Scientist: The target is a predicted nucleic acid-binding protein with a PIN domain, from Bacteroidota.

Target sequence: MNDNVFLDTNILVYSYSFTEKDKQKIARKLIAESNSYISTQVIQELLNTLTKKFGINWDNAKNAARESLQNNSLFVNNEKTIIKACEIAQKYRYSFYDSLIISAAISCNCVMLCSEDLQHGQIIEGKLKIINPFF

Starting minibinder: QKKEEEGEKFPPGSFPFWLAEALMEMVEELIERLRRSGKGEKVEEIERQANELLAYIRRSVENKTFNKKEVLKKFREIKRRLKEEQ

Here is the predicted structure of the unmutated complex.
Amino acid sequence: MNDNVFLDTNILVYSYSFTEKDKQKIARKLIAESNSYISTQVIQELLNTLTKKFGINWDNAKNAARESLQNNSLFVNNEKTIIKACEIAQKYRYSFYDSLIISAAISCNCVMLCSEDLQHGQIIEGKLKIINPFF
Amino acid sequence: QKKEEEGEKFPPGSFPFWLAEALMEMVEELIERLRRSGKGEKVEEIERQANELLAYIRRSVENKTFNKKEVLKKFREIKRRLKEEQ
Repeated sequence: MNDNVFLDTNILVYSYSFTEKDKQKIARKLIAESNSYISTQVIQELLNTLTKKFGINWDNAKNAARESLQNNSLFVNNEKTIIKACEIAQKYRYSFYDSLIISAAISCNCVMLCSEDLQHGQIIEGKLKIINPFF
Repeated sequence: QKKEEEGEKFPPGSFPFWLAEALMEMVEELIERLRRSGKGEKVEEIERQANELLAYIRRSVENKTFNKKEVLKKFREIKRRLKEEQ
């Protein structure tokens, strides 16, 4: 059985980086070989990061978003995801927006959430393991 | 505001290309393993199927019909068949 893997925004960002070549390779391989999921929040954060942090124009940012949607399964955040994120934030003391990423990963029945910024090795609700693939 | 990384560019219309390259590398690694094991009509048949997948990926990029899910489905079928031979 091929398990579902949820990708945090920083994984997508690294897949486009030409300056972090080792991390780019790791991110690209992970995306290529996984049953990978992203959420509507991940796409929003990707677009914001590309345009604000990297100064990428909207045509290119839209192309990156389209590619990400082609390469990964999309979970659309909903009211249940939002309320669950509040519970996760309270219990595990992540920020709300980090908790919303975690909530979506659980909603997709992912066994793994890949992220550089979250606590590597943490298990959420006995179901979801957070992994930093660059460790 | 200056771009964060002057050396970083996002060439238009080329983004699916890197994923196809990564998948082709995975298939090429499998083909090399099959060649090193090098025995039997079934192993040769699996190698032909892997080479056909490589060609499929290349055509799908050229035709702009590339789809990760279809490539992974075919790749995993090849790996399943190889596992049955071991």

Colleague: Every structure and outcome here is predicted, and none is measured.

Scientist: Binder Ala22, in helix 2, grazes target Arg28 and Ala32. Does Ala22Ile help or harm binding?

Colleague: It helps predicted binding and becomes the incumbent, the design we build on. Isoleucine packs against both residues, probably filling space that alanine leaves empty.

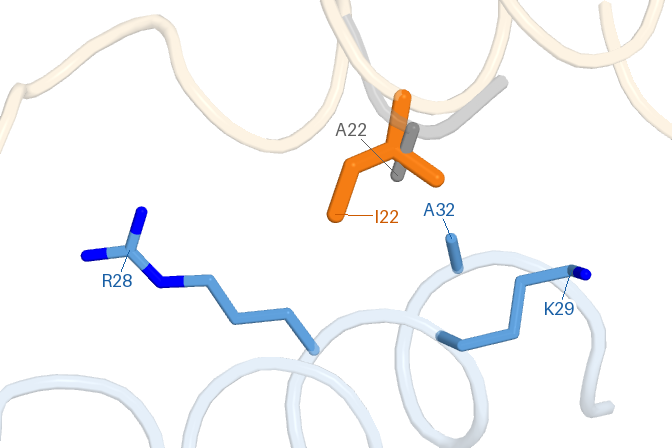
Ala22Ile beside target Arg28, Lys29 and Ala32, with the old side chain gray, the new orange and target residues blue. Throughout, dashed lines are the polar contacts of just the one model drawn; the text counts only contacts that most of the models share.

Scientist: In helix 4, binder Lys68 hydrogen-bonds to target Ser36 and the backbone of Ile31, Ser34 and Asn71. Binder Arg76 bonds to target Met1, Asn2, Glu33 and Asn35, while loop residue Glu8 brushes target Ile56 and Asn60. Does Glu8Arg/Lys68Arg/Arg76Met make a better binder?

Colleague: No, a far worse one in prediction, with no reliable placement. Arginine may not fit lysine's polar niche, though no substitution is isolated.

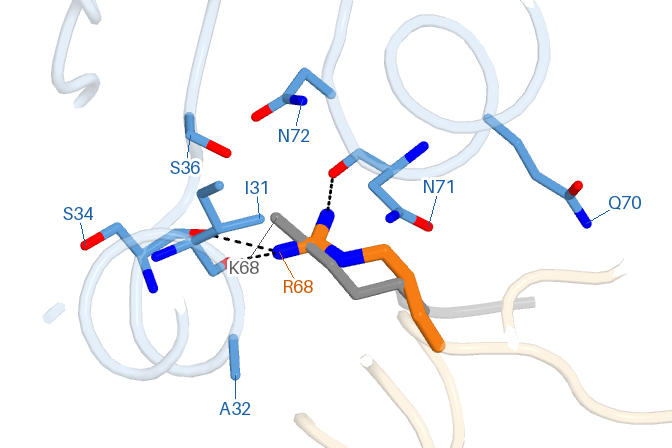
Lys68Arg among target Ile31, Ser34, Ser36 and Asn71.

Scientist: In helix 2, Pro16 skims target Glu67, and Trp18 rests against target Arg28 and Ile31. Is Pro16Gln/Trp18Gly worth keeping?

Colleague: Yes, predicted binding improves, and both carry forward. The binder shifts: Gln16 meets target Glu67 and hydrogen-bonds to Gln70 and Asn71, while binder Phe15 gains target Ser15, Ile31 and Asn71. The new bonds or the reduced bulk could be responsible.

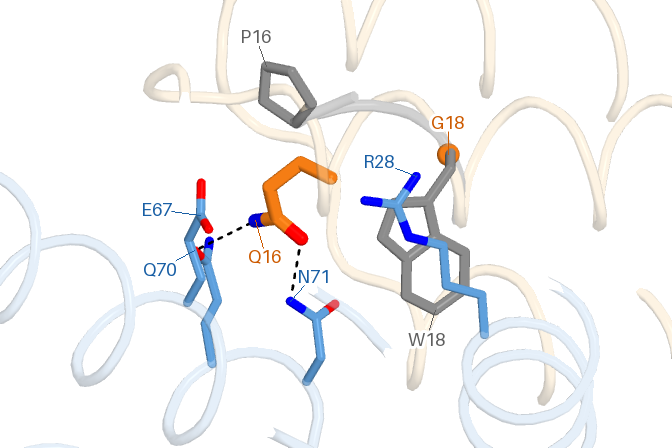
Pro16Gln/Trp18Gly near target Arg28, Glu67, Gln70 and Asn71, with the old binder overlaid on the new pose.

Scientist: Val43, in helix 3, has no lasting target contact. What does Val43Leu do to engagement?

Colleague: Probably little, so the incumbent stays. Leucine also remains off the interface.

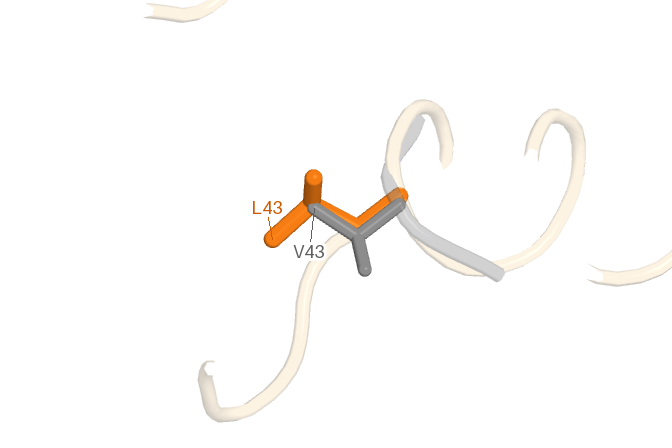
Val43Leu, with no target residue nearby.

Scientist: Lys68 retains its bonding network, and Arg76 contacts target Asn2, Glu33 and Asn35. Does Lys68His/Arg76Leu bind more tightly or more loosely than the incumbent?

Colleague: Far more loosely, by prediction, without a dependable pose. Histidine likely cannot reproduce the reach and bonding of lysine's ammonium group, although Leu76 may contribute.

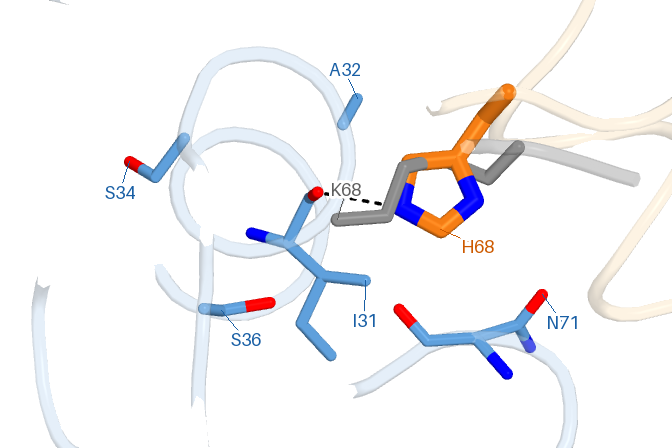
Lys68His among target Ile31, Ser34, Ser36 and Asn71.

Scientist: Gly18 just reaches target Arg28, while Gly7 and Glu85 lack steady contacts. Does Gly7Asn/Gly18His/Glu85Gln help or harm?

Colleague: It helps in the model, and all three are kept. His18 lies against target Arg28 and hydrogen-bonds to it, a plausible source of the gain since the other two stay unengaged. Binder Phe15 also trades target Ile31 and Asn71 for Arg28.

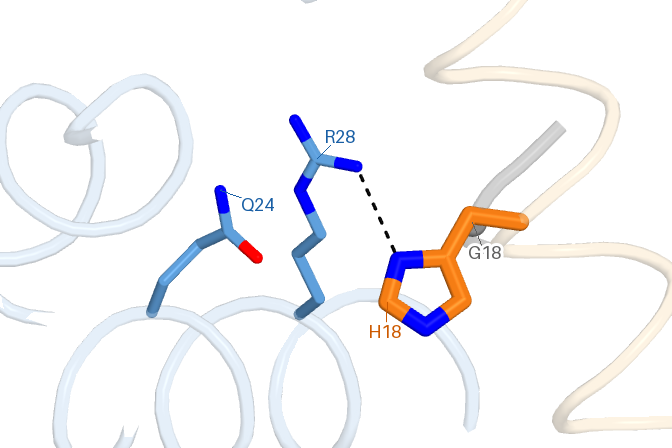
Gly18His beside target Gln24 and Arg28.

Scientist: Glu6, in helix 1, has no regular target partner, and Arg76 now leans on target Asn2. Does Glu6Ser/Arg76Tyr make a better binder?

Colleague: No, predicted binding is about the same, and neither is adopted. Ser6 grazes target Asn60. Tyrosine preserves the contact with target Asn2, suggesting that arginine's charge is dispensable.

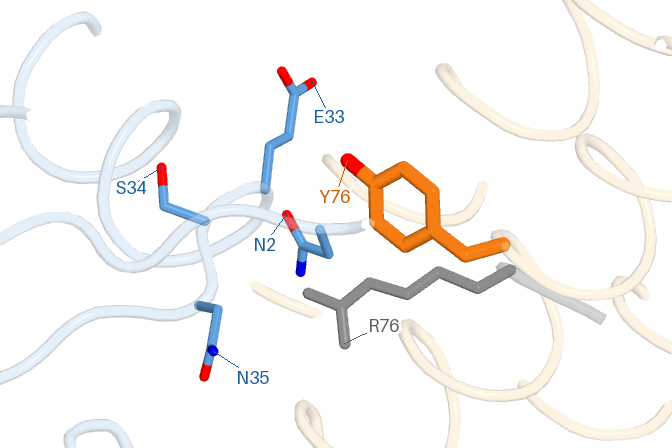
Arg76Tyr near target Asn2, Glu33 and Asn35.

Scientist: Loop residue Lys9 makes no steady contact, while His18 bonds to target Arg28. Would Lys9Ile/His18Tyr be worth adopting?

Colleague: No, predicted binding declines. In a shifted pose, Ile9 nestles against target Tyr16, Phe54 and Ile56. Tyr18 still touches target Arg28 but bonds to Ser15 instead, and binder Gln16 loses its bond to target Asn71. Those losses may outweigh the new hydrophobic packing.

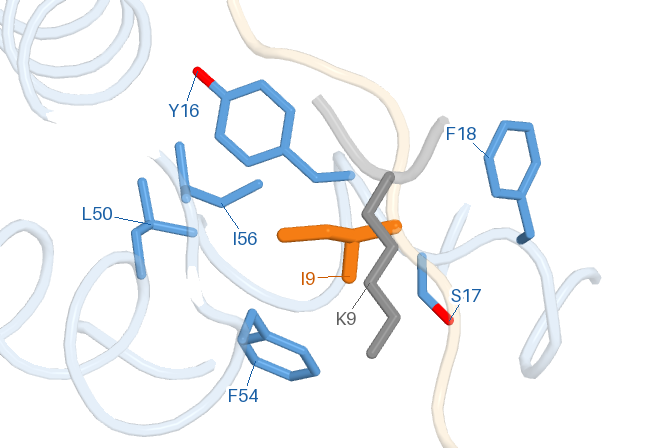
Lys9Ile near target Tyr16, Phe54 and Ile56, with the old binder overlaid on the new pose.

Scientist: Leu23 sits against target Ala32, and Arg76 against target Asn2. Predict the consequence of Leu23Arg/Arg76Pro.

Colleague: Probably much weaker engagement. Arg23 keeps target Ala32 and bonds to Asn71, but Pro76 disengages, the binder moves, and its Leu72 loses target Glu33. Proline may distort helix 4, and a charge may be poorly accommodated at position 23.

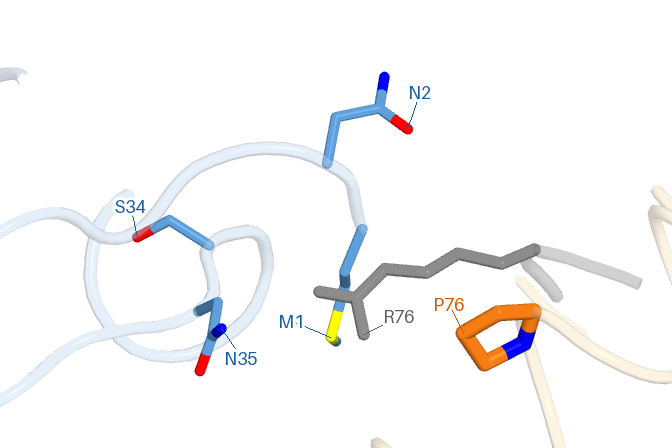
Arg76Pro near target Met1, Asn2 and Asn35.

Scientist: Leu72, in helix 4, covers target Glu33 and Ser34; binder Glu6 remains unengaged. Is Glu6Gly/Leu72Phe tighter or looser?

Colleague: Looser, as modelled. Yet Phe72 adds target Asn35, Gly6 brushes target Ile56, and binder Asn7 gains target Ile56 and Asn57. The contacts don't explain the decline.

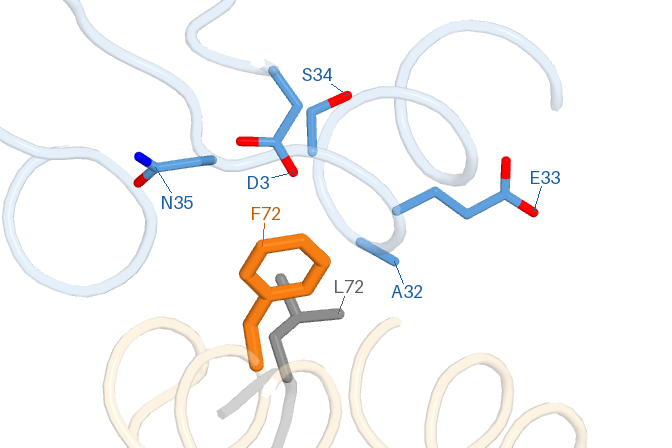
Leu72Phe beside target Glu33, Ser34 and Asn35.

Scientist: Binder loop residue Phe66 bonds through its backbone to target Gln70. Does Phe66Tyr help or harm?

Colleague: It greatly harms predicted binding. The backbone bond survives and the binder's N-terminal region gains contacts, so why the added hydroxyl costs so much is unclear.

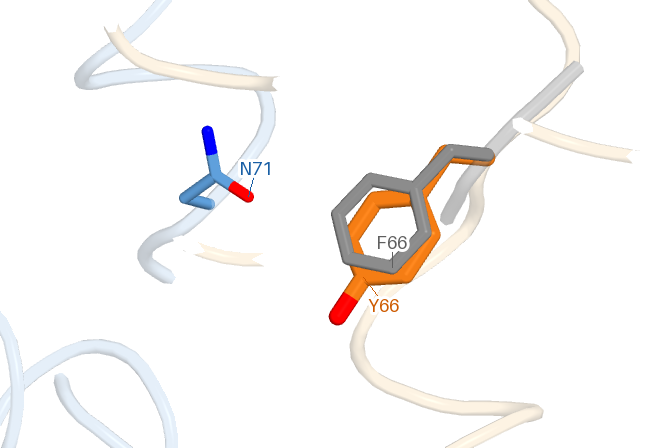
Phe66Tyr near target Asn71.

Scientist: Ile22 packs against target Arg28, Lys29 and Ala32, while binder Glu8 has no stable contact. Does Glu8Ser/Ile22Lys improve the binder?

Colleague: No, this variant is predicted to be far worse, and its placement is uncertain. Lysine probably sacrifices hydrophobic packing while bringing positive charge up to two basic target residues.

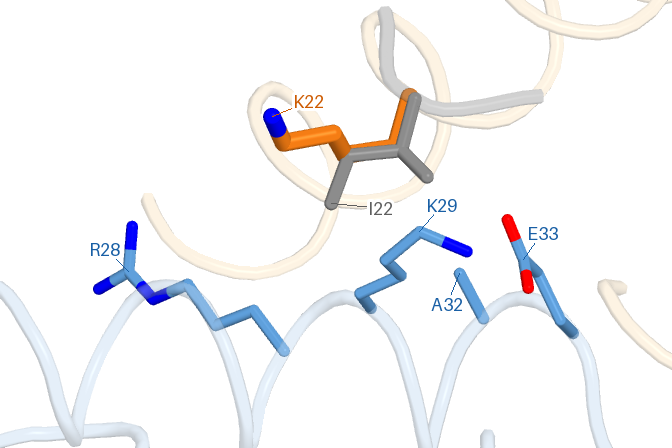
Ile22Lys beside target Arg28, Lys29 and Ala32.

Scientist: In helix 2, Phe15 contacts target Ser15, Tyr16, Arg28 and Glu67. Binder Leu19 meets target Arg28, Ala32 and Asn71; binder Phe10 has no steady partner. Is Phe10Arg/Phe15Trp/Leu19Tyr worth keeping?

Colleague: No, predicted binding falls sharply. Arg10 reaches target Phe18 and Tyr19 adds target Ile31, but Trp15 loses target Arg28, and Gln16 its bond to target Asn71. The pose shifts, perhaps because the larger rings displace the helix.

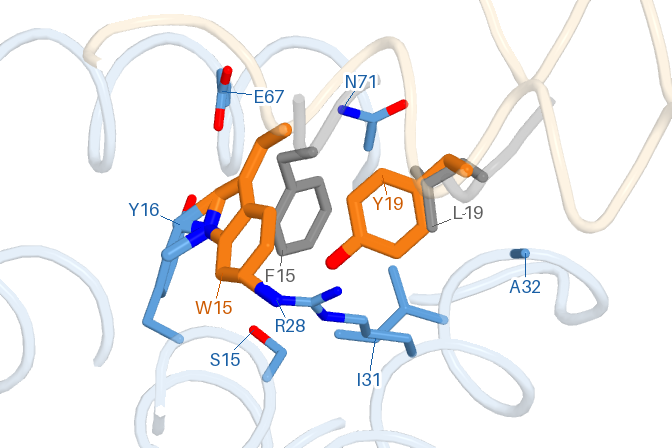
Phe15Trp/Leu19Tyr among target Tyr16, Arg28, Ile31 and Asn71.

Scientist: With Phe15 on that same patch and Arg76 against target Asn2, what do you expect from Phe15Leu/Arg76Gln?

Colleague: Probably stronger engagement, and it becomes the incumbent. Leu15 retains target Tyr16 and Arg28, while Gln76 keeps target Asn2 and hydrogen-bonds to Asn35. Binder Leu19 and Lys68 gain target Ile31. The smaller leucine may allow closer seating, though glutamine could matter as much.

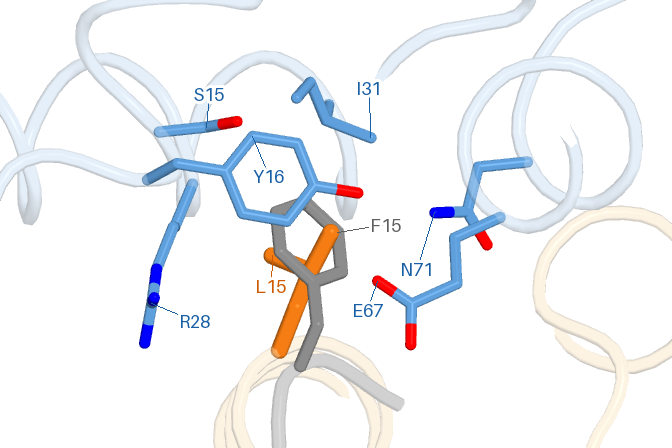
Phe15Leu near target Tyr16, Arg28 and Ile31.

Scientist: His18 both packs against and bonds to target Arg28. Does His18Trp bind more tightly or more loosely?

Colleague: More loosely, in prediction. Tryptophan keeps the packing but drops the hydrogen bond, plausibly because it lacks histidine's acceptor nitrogen.

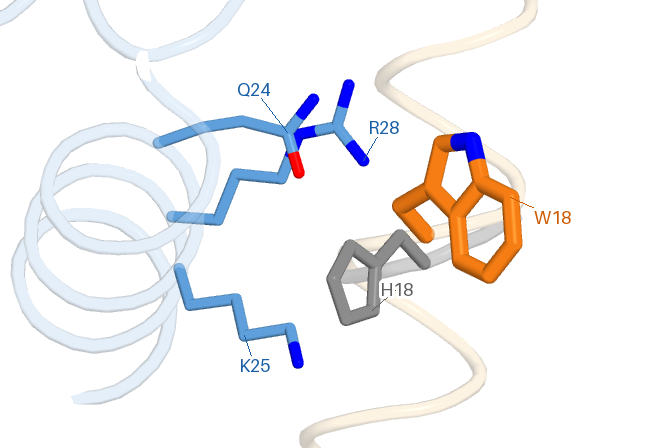
His18Trp beside target Gln24, Lys25 and Arg28.

Scientist: Glu8 grazes target Phe18, while binder Gln16 touches target Glu67 and bonds to Asn71. Does Glu8Lys/Gln16Asp help or harm?

Colleague: It severely harms predicted binding, and no trustworthy pose emerges. Aspartate may be too short for that bond and be repelled by target Glu67, though Lys8 could share the blame.

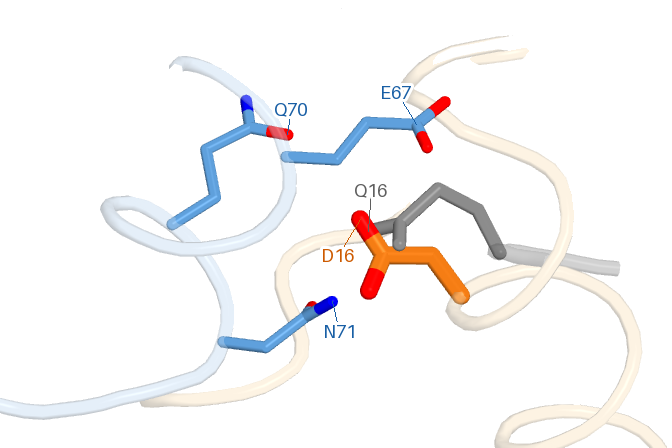
Gln16Asp near target Glu67, Gln70 and Asn71, with the variant overlaid on the earlier pose.

Scientist: Which design is best overall?

Colleague: The one carrying Gly7Asn/Phe15Leu/Pro16Gln/Trp18His/Ala22Ile/Arg76Gln/Glu85Gln. It is predicted to bind far better than the start, with a confidently modelled interface.

Final sequence: QKKEEENEKFPPGSLQFHLAEILMEMVEELIERLRRSGKGEKVEEIERQANELLAYIRRSVENKTFNKKEVLKKFQEIKRRLKEQQ

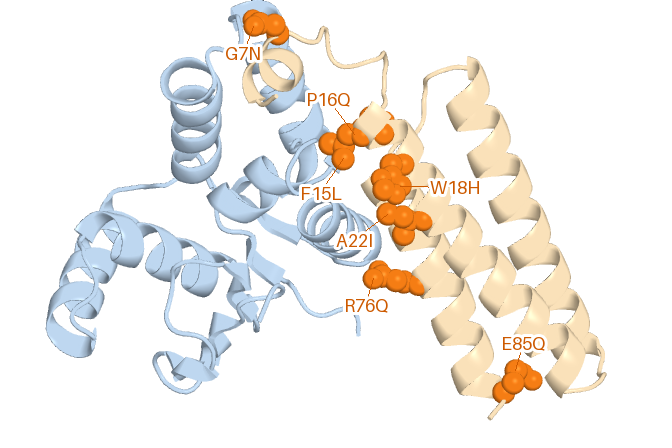
The final complex, with the target pale blue, the binder pale orange and substituted side chains as orange spheres.

Scientist: So what does this target want from a binder?

Colleague: The predictions favor aliphatic side chains at binder positions 15, 19, 22 and 23, together covering target Tyr16, Arg28, Ile31 and Ala32. Beside them belong hydrogen-bonding residues: Gln16 for target Asn71, and His18 for target Arg28. In helix 4, they favor Lys68 bonding to the target's backbone and Ser36, Leu72 over target Glu33 and Ser34, and glutamine at the more tolerant position 76.

They disfavor tryptophan at 18 and tyrosine at 66. Less certainly, since these come in combinations, they argue against replacing Lys68, enlarging 15, 19 or 72, and placing aspartate at 16, positive charge at 22 or 23, or proline at 76.